Nanobody variants against an SCP-2 sterol transfer family protein

The starting design is a nanobody (VHH) that sits against helices and an adjoining strand and loop of its target, an SCP-2 sterol transfer family protein from Actinocorallia. All structures and outcomes here are computational predictions, untested by experiment.

Target: MAKHAFLSAAWLDAVDALRPEWPEPPAELAGLLINLIVKGGPDGDVQVHTNSGVVARGLDASATTTVTVPFEVAERLYVKNDPSLVMTAIMSGDLTIEGDSAQVMALIGVQGEPTAEQLAFQRKIQDLTA

Starting nanobody: EVKLVESGGGLVQPGGSLRLSCAASGFSSIIPLMGWYRQTPGKQRDLVADIFINGRENYGDSVKGRFTISRDNTKNTVYLQMNSLKPEDTAVYYCAAILLENPRNMYWGQGTQVTVSS

Here is the predicted structure of the unmutated complex.
């Protein structure tokens, strides 16, 4: 399986191709839409959104919460999913939230016992990421 | 056990002011986020304002410029100063908190009624 740079056009295409294999999300994330403006990456700024915890290309007009975040922070969150990183970035002013902060806290709080289906999907995303 | 106790609600005329308070107790960790939501019958709770432990504030569009959120970290208390009140601000106002150890679990107070009417 080919590997792609995080948030590159090819990466986003590869993630989108996995749409038929999306697992049932955690109940707290089901249908949750959050827009992300990722600043300062290797290819410039990237506009994406999450849908039920899965990243997709572009902003979604239905989302009422938008996060602006540095690429380095987004990349580290993707690898580790560490809520303290988000708190540090908010406190420093590097990460900003327009809308409902509780939605963002829910998104980053995916710690604990994923289902076997969720683990399998995480592995597929990791396998396609450089 | 975590408890949130609201106070300060009541009846006020249009153009008036109210100050809501919410004291948190029974927690064993840092409360990174506290806030206020409001709900009218038959509708979902809407964000009014929230505030992080470092003082960063966020407001719903309908209350920007009229409401001010603040918190006293030594008392673990969050406040909502509500000025220039309008009839559409009539709602039950709920205090909310998120603990760092479980950021998906929002703790709620019992709510306090705010009624703006002549």
């Amino acid at each position: 399986m080919a590997k792609h740079a995080f948030l590159s056009a090819a990466w986003l295409d590869a993630v989108d191709a996995l749409r038929p294999e999306w697992p049932e999300p955690p109940a707290e994330l089901a249908g949750l839409l959050i827009n992300l403006i990722v600043k300062g990456g290797p290819d410039g700024d990237v506009q994406v959104h999450t849908n039920s915890g899965v990243v997709a290309r572009g902003l979604d007009a239905s989302a009422t919460t938008t996060v602006t975040v540095p690429f380095e922070v987004a990349e580290r969150l993707y690898v580790k999913n560490d809520p303290s990183l988000v708190m540090t970035a908010i406190m420093s002013g590097d990460l900003t939230i327009e809308g409902d902060s509780a939605q963002v806290m829910a998104l980053i709080g995916v710690q604990g016992e994923p289902t076997a289906e969720q683990l399998a999907f995480q592995r597929k995303i990791q396998d396609l990421t450089a | 056990e975590v408890k949130l106790v609201e106070s300060g609600g009541g009846l006020v005329q249009p153009g008036g002011s109210l100050r809501l308070s919410c004291a948190a107790s029974g927690f064993s960790s840092i409360i990174p986020l506290m806030g206020w939501y409001r709900q009218t019958p038959g509708k979902q709770r809407d964000l009014v304002a929230d505030i992080f432990i470092n003082g960063r504030e966020n407001y719903g569009d309908s209350v920007k410029g009229r409401f001010t959120i603040s918190r006293d970290n030594t008392k673990n208390t969050v406040y909502l100063q509500m000025n220039s009140l309008k009839p559409e601000d009539t709602a039950v106002y709920y205090c909310a908190a998120i603990l760092l150890e479980n950021p998906r679990n929002m703790y709620w107070g019992q709510g306090t009624q705010v009624t703006v009417s002549s």

Numbering is sequential along each chain, not by an antibody scheme. The binder's CDR2 meets target M87, I90, M91 and I97, while CDR3 lies along the helical stretch from A102 to G109. Binder framework residues Y37 and L47 rest against target D100. Each round mutates the parent, the best design so far, and is compared with it.

1. Q: What does P32K+N54L+N58F, spanning CDR1 and CDR2, do?
A: Predicted affinity falls sharply, and the parent stays. In the parent, P32 touches target M87, while N54 and N58 hydrogen-bond to the target backbone at M91 and G99. Leucine and phenylalanine side chains cannot make those bonds, but the variant has no reliable pose and no single mutation can be blamed.

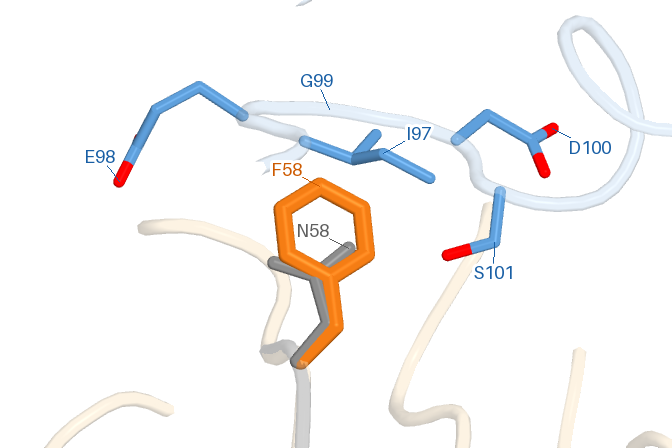
N58F overlaid on the parent's pose near target I97 to S101, with the old side chain gray, the new one orange and target residues blue. Dashes in these pictures mark polar contacts in a single prediction; the description keeps to bonds found in a majority of the models.

2. Q: How does P32L in CDR1 fare?
A: It scores above the parent and replaces it. Leucine keeps proline's contact with target M87, so the benefit may come from shifts elsewhere. Binder F52 gains target M105, binder R56 reaches G93, and binder R104 forms a salt bridge with E113 while losing hydrogen bonds to the backbone of A106 and G109.

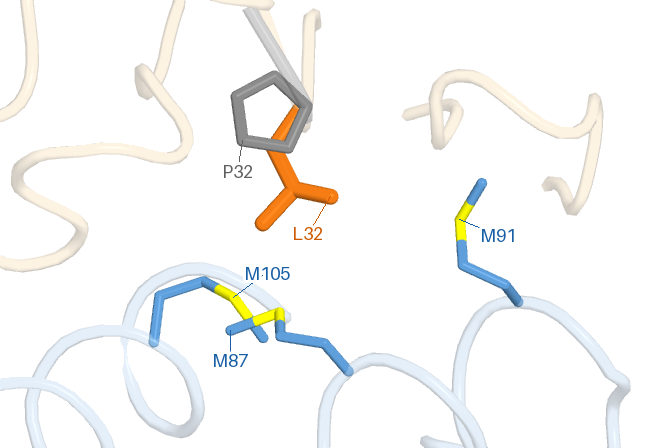
P32L beside target M87, M91 and M105.

3. Q: What follows from F52N+R56T+I98F, in CDR2 and CDR3?
A: The variant badly underperforms in silico and is dropped. The parent's F52 lies against target I90, I97, S101 and M105, its R56 against G93, and its I98 against A102 and M105. Losing the ring at 52 or crowding position 98 could disrupt this largely hydrophobic fit, though no dependable pose shows which.

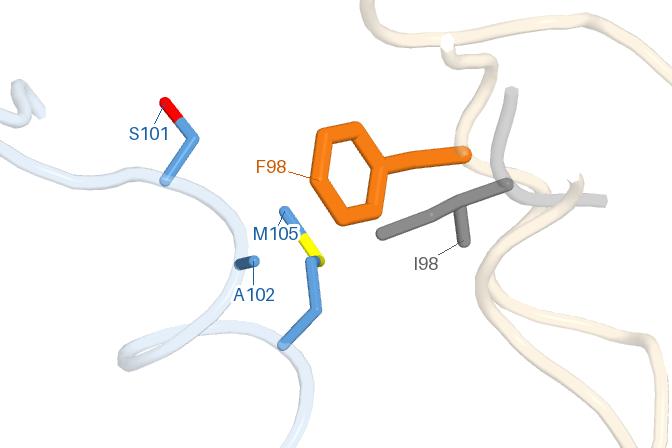
I98F beside target S101, A102 and M105.

4. Q: What is the effect of D50E in CDR2?
A: Predicted binding is greatly reduced, so aspartate stays. Binder D50 hydrogen-bonds to the side chain and backbone of target S101, despite the like charge of target D100 nearby. Glutamate keeps the charge but yields no settled pose, suggesting that its extra length spoils those bonds.

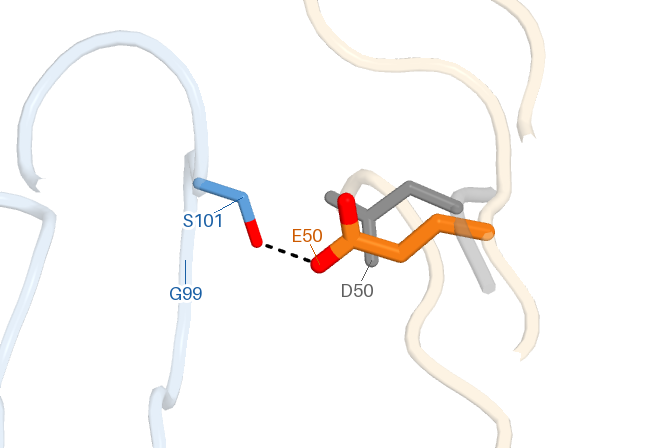
D50E beside target G99 and S101.

5. Q: How does N54G+R56I+L100F, in CDR2 and CDR3, compare?
A: It scores far below the parent, which stands. Binder N54 had hydrogen-bonded to the backbone of target I90 and M91, with binder R56 touching G93 and L100 touching M87. Glycine removes the bonding side chain and may loosen the loop, but the pose is uncertain and the mutations' effects cannot be separated.

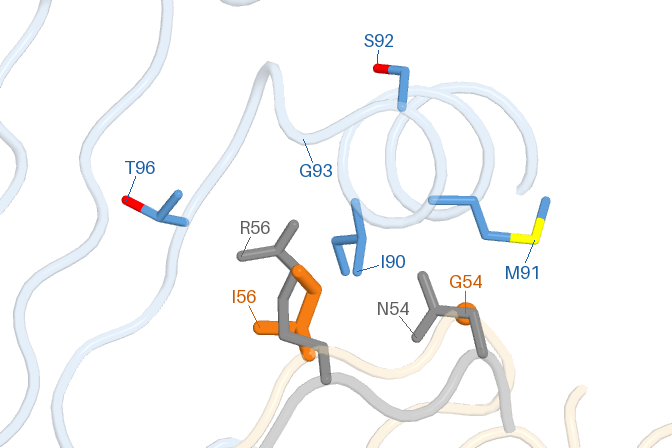
R56I and N54G near target I90, M91 and G93.

6. Q: What happens with R104N in CDR3?
A: Predicted affinity falls, and arginine is kept. Binder R104 lies along target A106, G109 and V110 and pairs with E113. The shorter, neutral asparagine retains only G109, and binder R56 also leaves target G93. Lost reach and charge probably explain the decline.

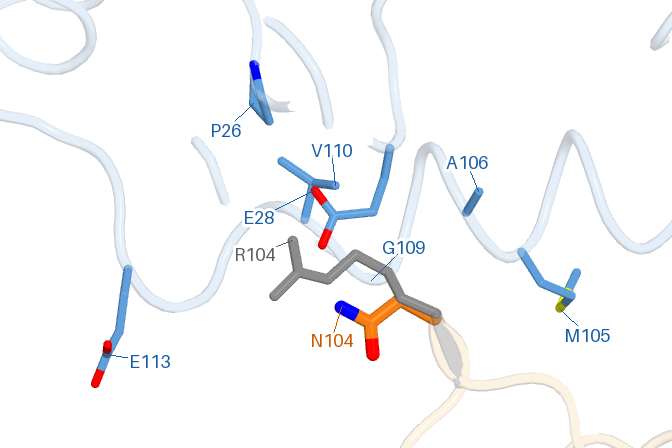
R104N near target E28, A106, G109, V110 and E113.

7. Q: Where does D50L in CDR2 rank?
A: It is far inferior by the score and is discarded. Leucine removes the charge beside target D100, but its side chain cannot hydrogen-bond to target S101, and the variant cannot be placed with confidence. Together with D50E, this suggests a need for a short polar group.

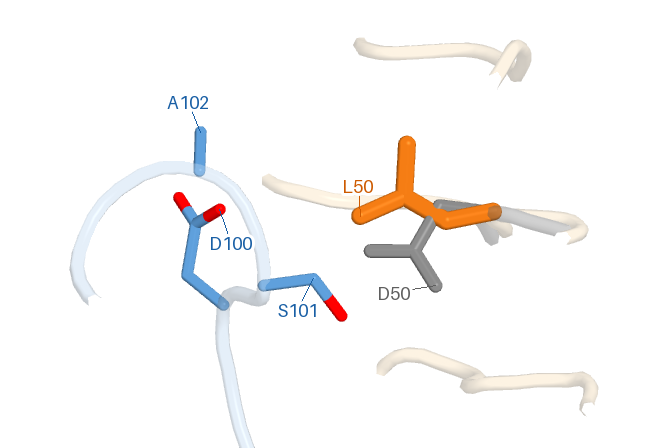
D50L overlaid on the parent's pose beside target D100, S101 and A102.

8. Q: What does P103L in CDR3 do?
A: Predicted affinity rises sharply, making this the new parent. Proline touches only target M105, whereas leucine also reaches I108 and G109. Covering more of this nonpolar helical surface likely outweighs the loss of binder R56's contact with target G93.

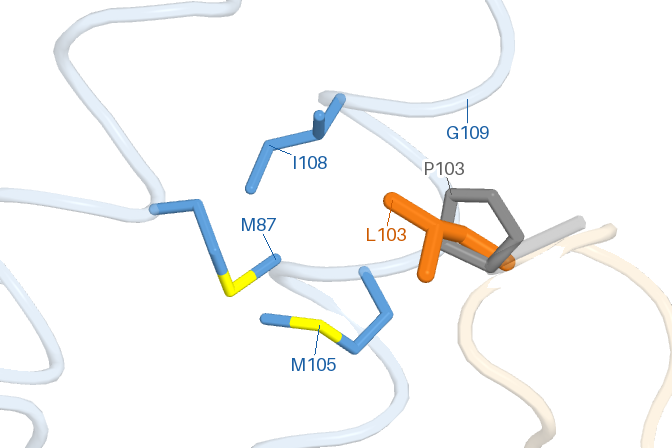
P103L beside target M87, M105, I108 and G109.

9. Q: How does L33N in CDR1 fare?
A: It scores far below the parent and is set aside. Binder L33 rests on target S101, while the asparagine variant finds no reliable pose. Although serine is polar, the binder seems to need nonpolar packing here.

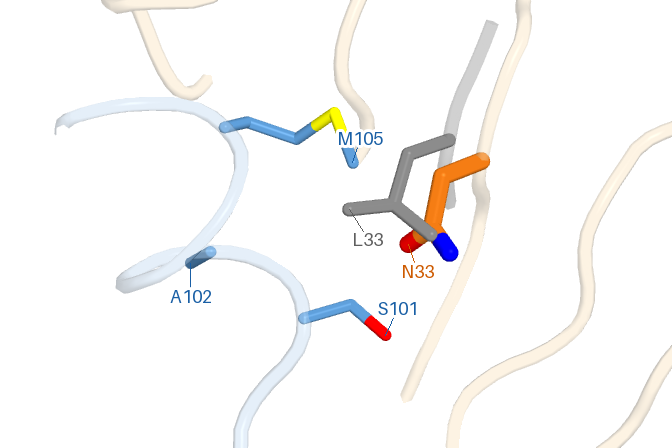
L33N beside target S101, A102 and M105.

10. Q: What comes of L103I in CDR3?
A: Predicted binding is reduced, so leucine remains. Isoleucine holds target I108 and G109 but loses M105. It matches leucine in size and branches closer to the backbone, so shape is the likely cause.

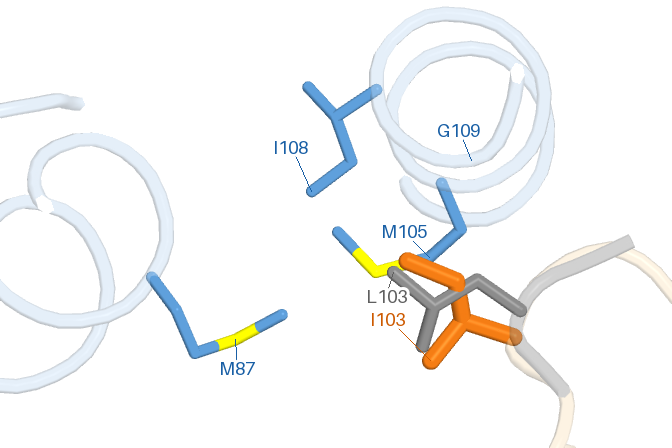
L103I beside target M87, M105, I108 and G109.

11. Q: And L103V, at the same position?
A: It underperforms the parent in silico and is not kept. Valine retains target M105 but gives up I108 and G109, apparently too short to span the patch.

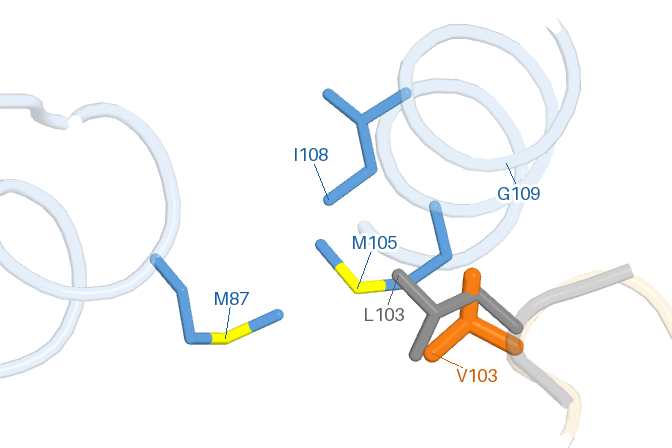
L103V beside target M87, M105, I108 and G109.

12. Q: What is the effect of L33S in CDR1?
A: Predicted affinity falls steeply, leaving the parent in place. Serine replaces the leucine lying against target S101, and no dependable pose emerges. As with asparagine, lost hydrophobic bulk is a plausible reason.

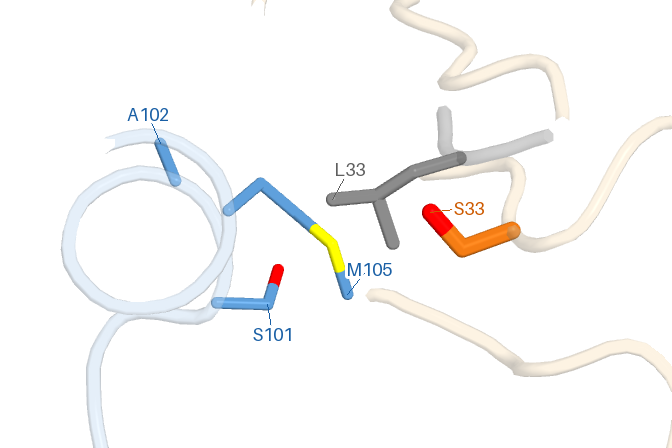
L33S beside target S101, A102 and M105.

13. Q: How does R56I+E57T+M106L, in CDR2 and CDR3, compare?
A: It is superior by the score and becomes the parent. Binder position 56 trades a hydrogen bond to the backbone of target I90 for nonpolar contact with M91. Position 57 makes no lasting contact either way, position 106 stays on target A102, and binder L33 now reaches A102 too. Better hydrophobic packing may be responsible, but no mutation earns the credit alone.

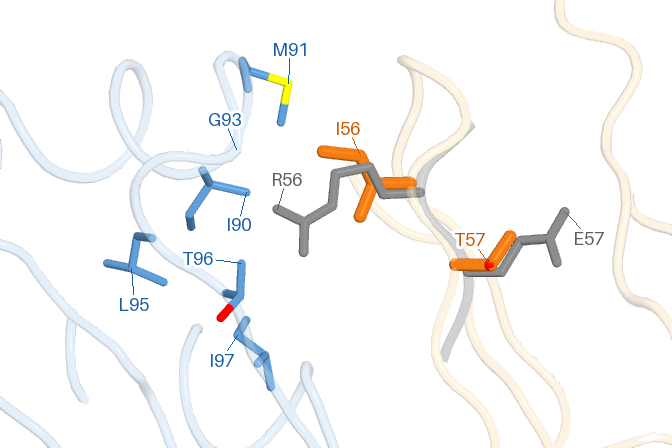
R56I and E57T near target I90, M91, G93 and I97.

14. Q: What does L103I do in this parent?
A: It scores below the parent, which is retained. Leucine now spans target M87, M105, I108 and G109, whereas isoleucine meets only I108 and G109. Binder L33 also loses target A102. Branching near the backbone again appears to fit less well.

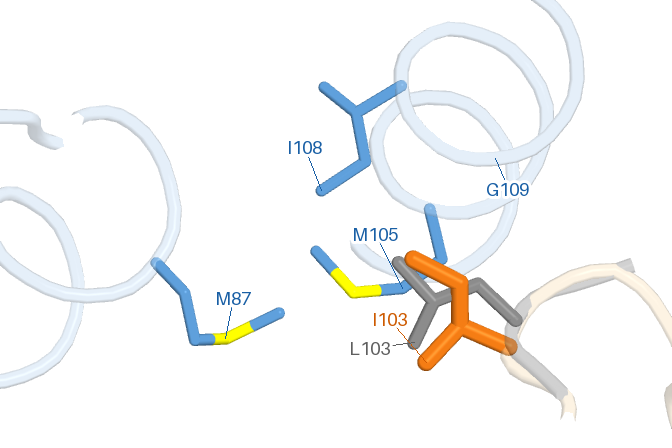
L103I near target M87, M105, I108 and G109.

15. Q: What follows from D50T+F52V+N58Y, all in CDR2?
A: Predicted binding is greatly reduced, and the parent stays. The mutations replace the binder's hydrogen-bonding partners for target S101 and G99, and remove the ring covering target I90, M91, I97, S101 and M105. Any of these could matter, and the pose is too uncertain to tell.

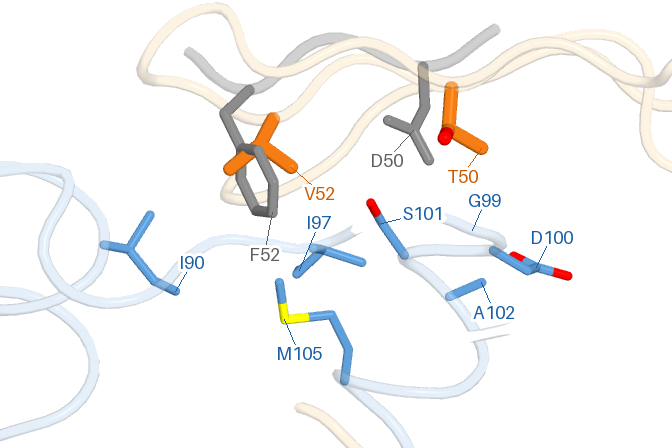
F52V and D50T near target I90, I97, D100, S101 and M105.

16. Q: Where does D50V+F52Y+L103V, in CDR2 and CDR3, rank?
A: It is far inferior by the score and is dropped. Valine at 50 cannot keep aspartate's bonds to target S101, tyrosine adds a hydroxyl to the ring that sat by target I90 and I97, and valine at 103 covered less of the helix in round 11. Without a reliable pose, their shares remain unknown.

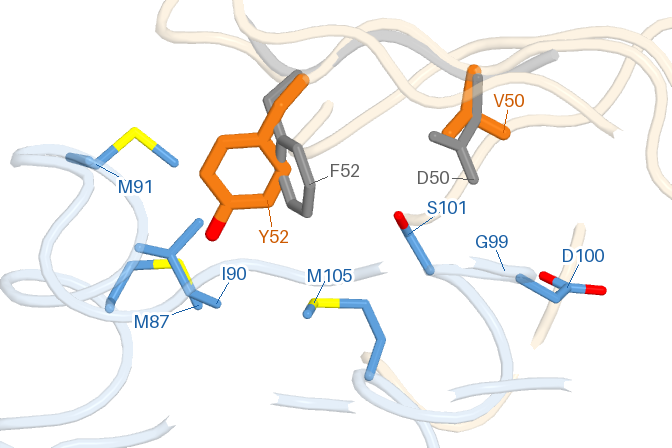
F52Y and D50V overlaid on the parent's pose near target I90, M91, D100, S101 and M105.

The best design overall comes from round 13. It carries P32L+R56I+E57T+P103L+M106L, scores far above the start and has a confidently predicted interface.

Final nanobody: EVKLVESGGGLVQPGGSLRLSCAASGFSSIILLMGWYRQTPGKQRDLVADIFINGITNYGDSVKGRFTISRDNTKNTVYLQMNSLKPEDTAVYYCAAILLENLRNLYWGQGTQVTVSS

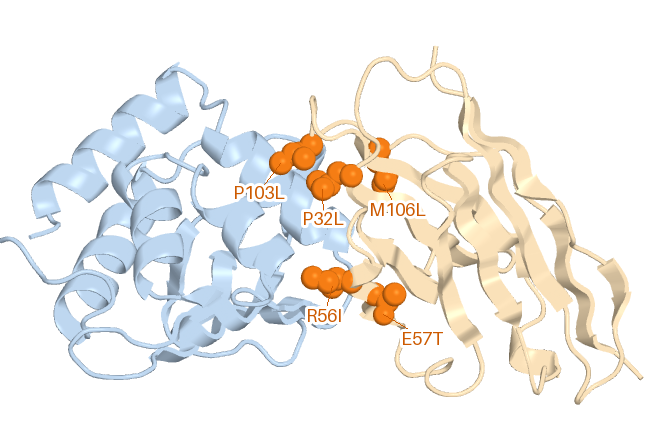
The whole final complex, with the target pale blue, the binder pale orange and side chains that differ from the start as orange spheres.

Against this target, the predictions favor hydrophobic side chains over the helical surface. Leucine at binder position 103 spans target M87, M105, I108 and G109, and binder F52 covers the neighboring patch around I90 and I97. Binder L32, L33, I56, I98 and L106 complete the nonpolar contact.

They also favor keeping the polar anchors: binder D50 bonded to target S101, and the long, positive R104 paired with target E28 and E113. Binder N54 and N58 bond to the target backbone and Y37 to target D100, though none is tested alone. The changes to avoid are small polar residues at 33, glutamate or leucine at 50, proline, isoleucine or valine at 103, and a short neutral side chain such as asparagine at 104.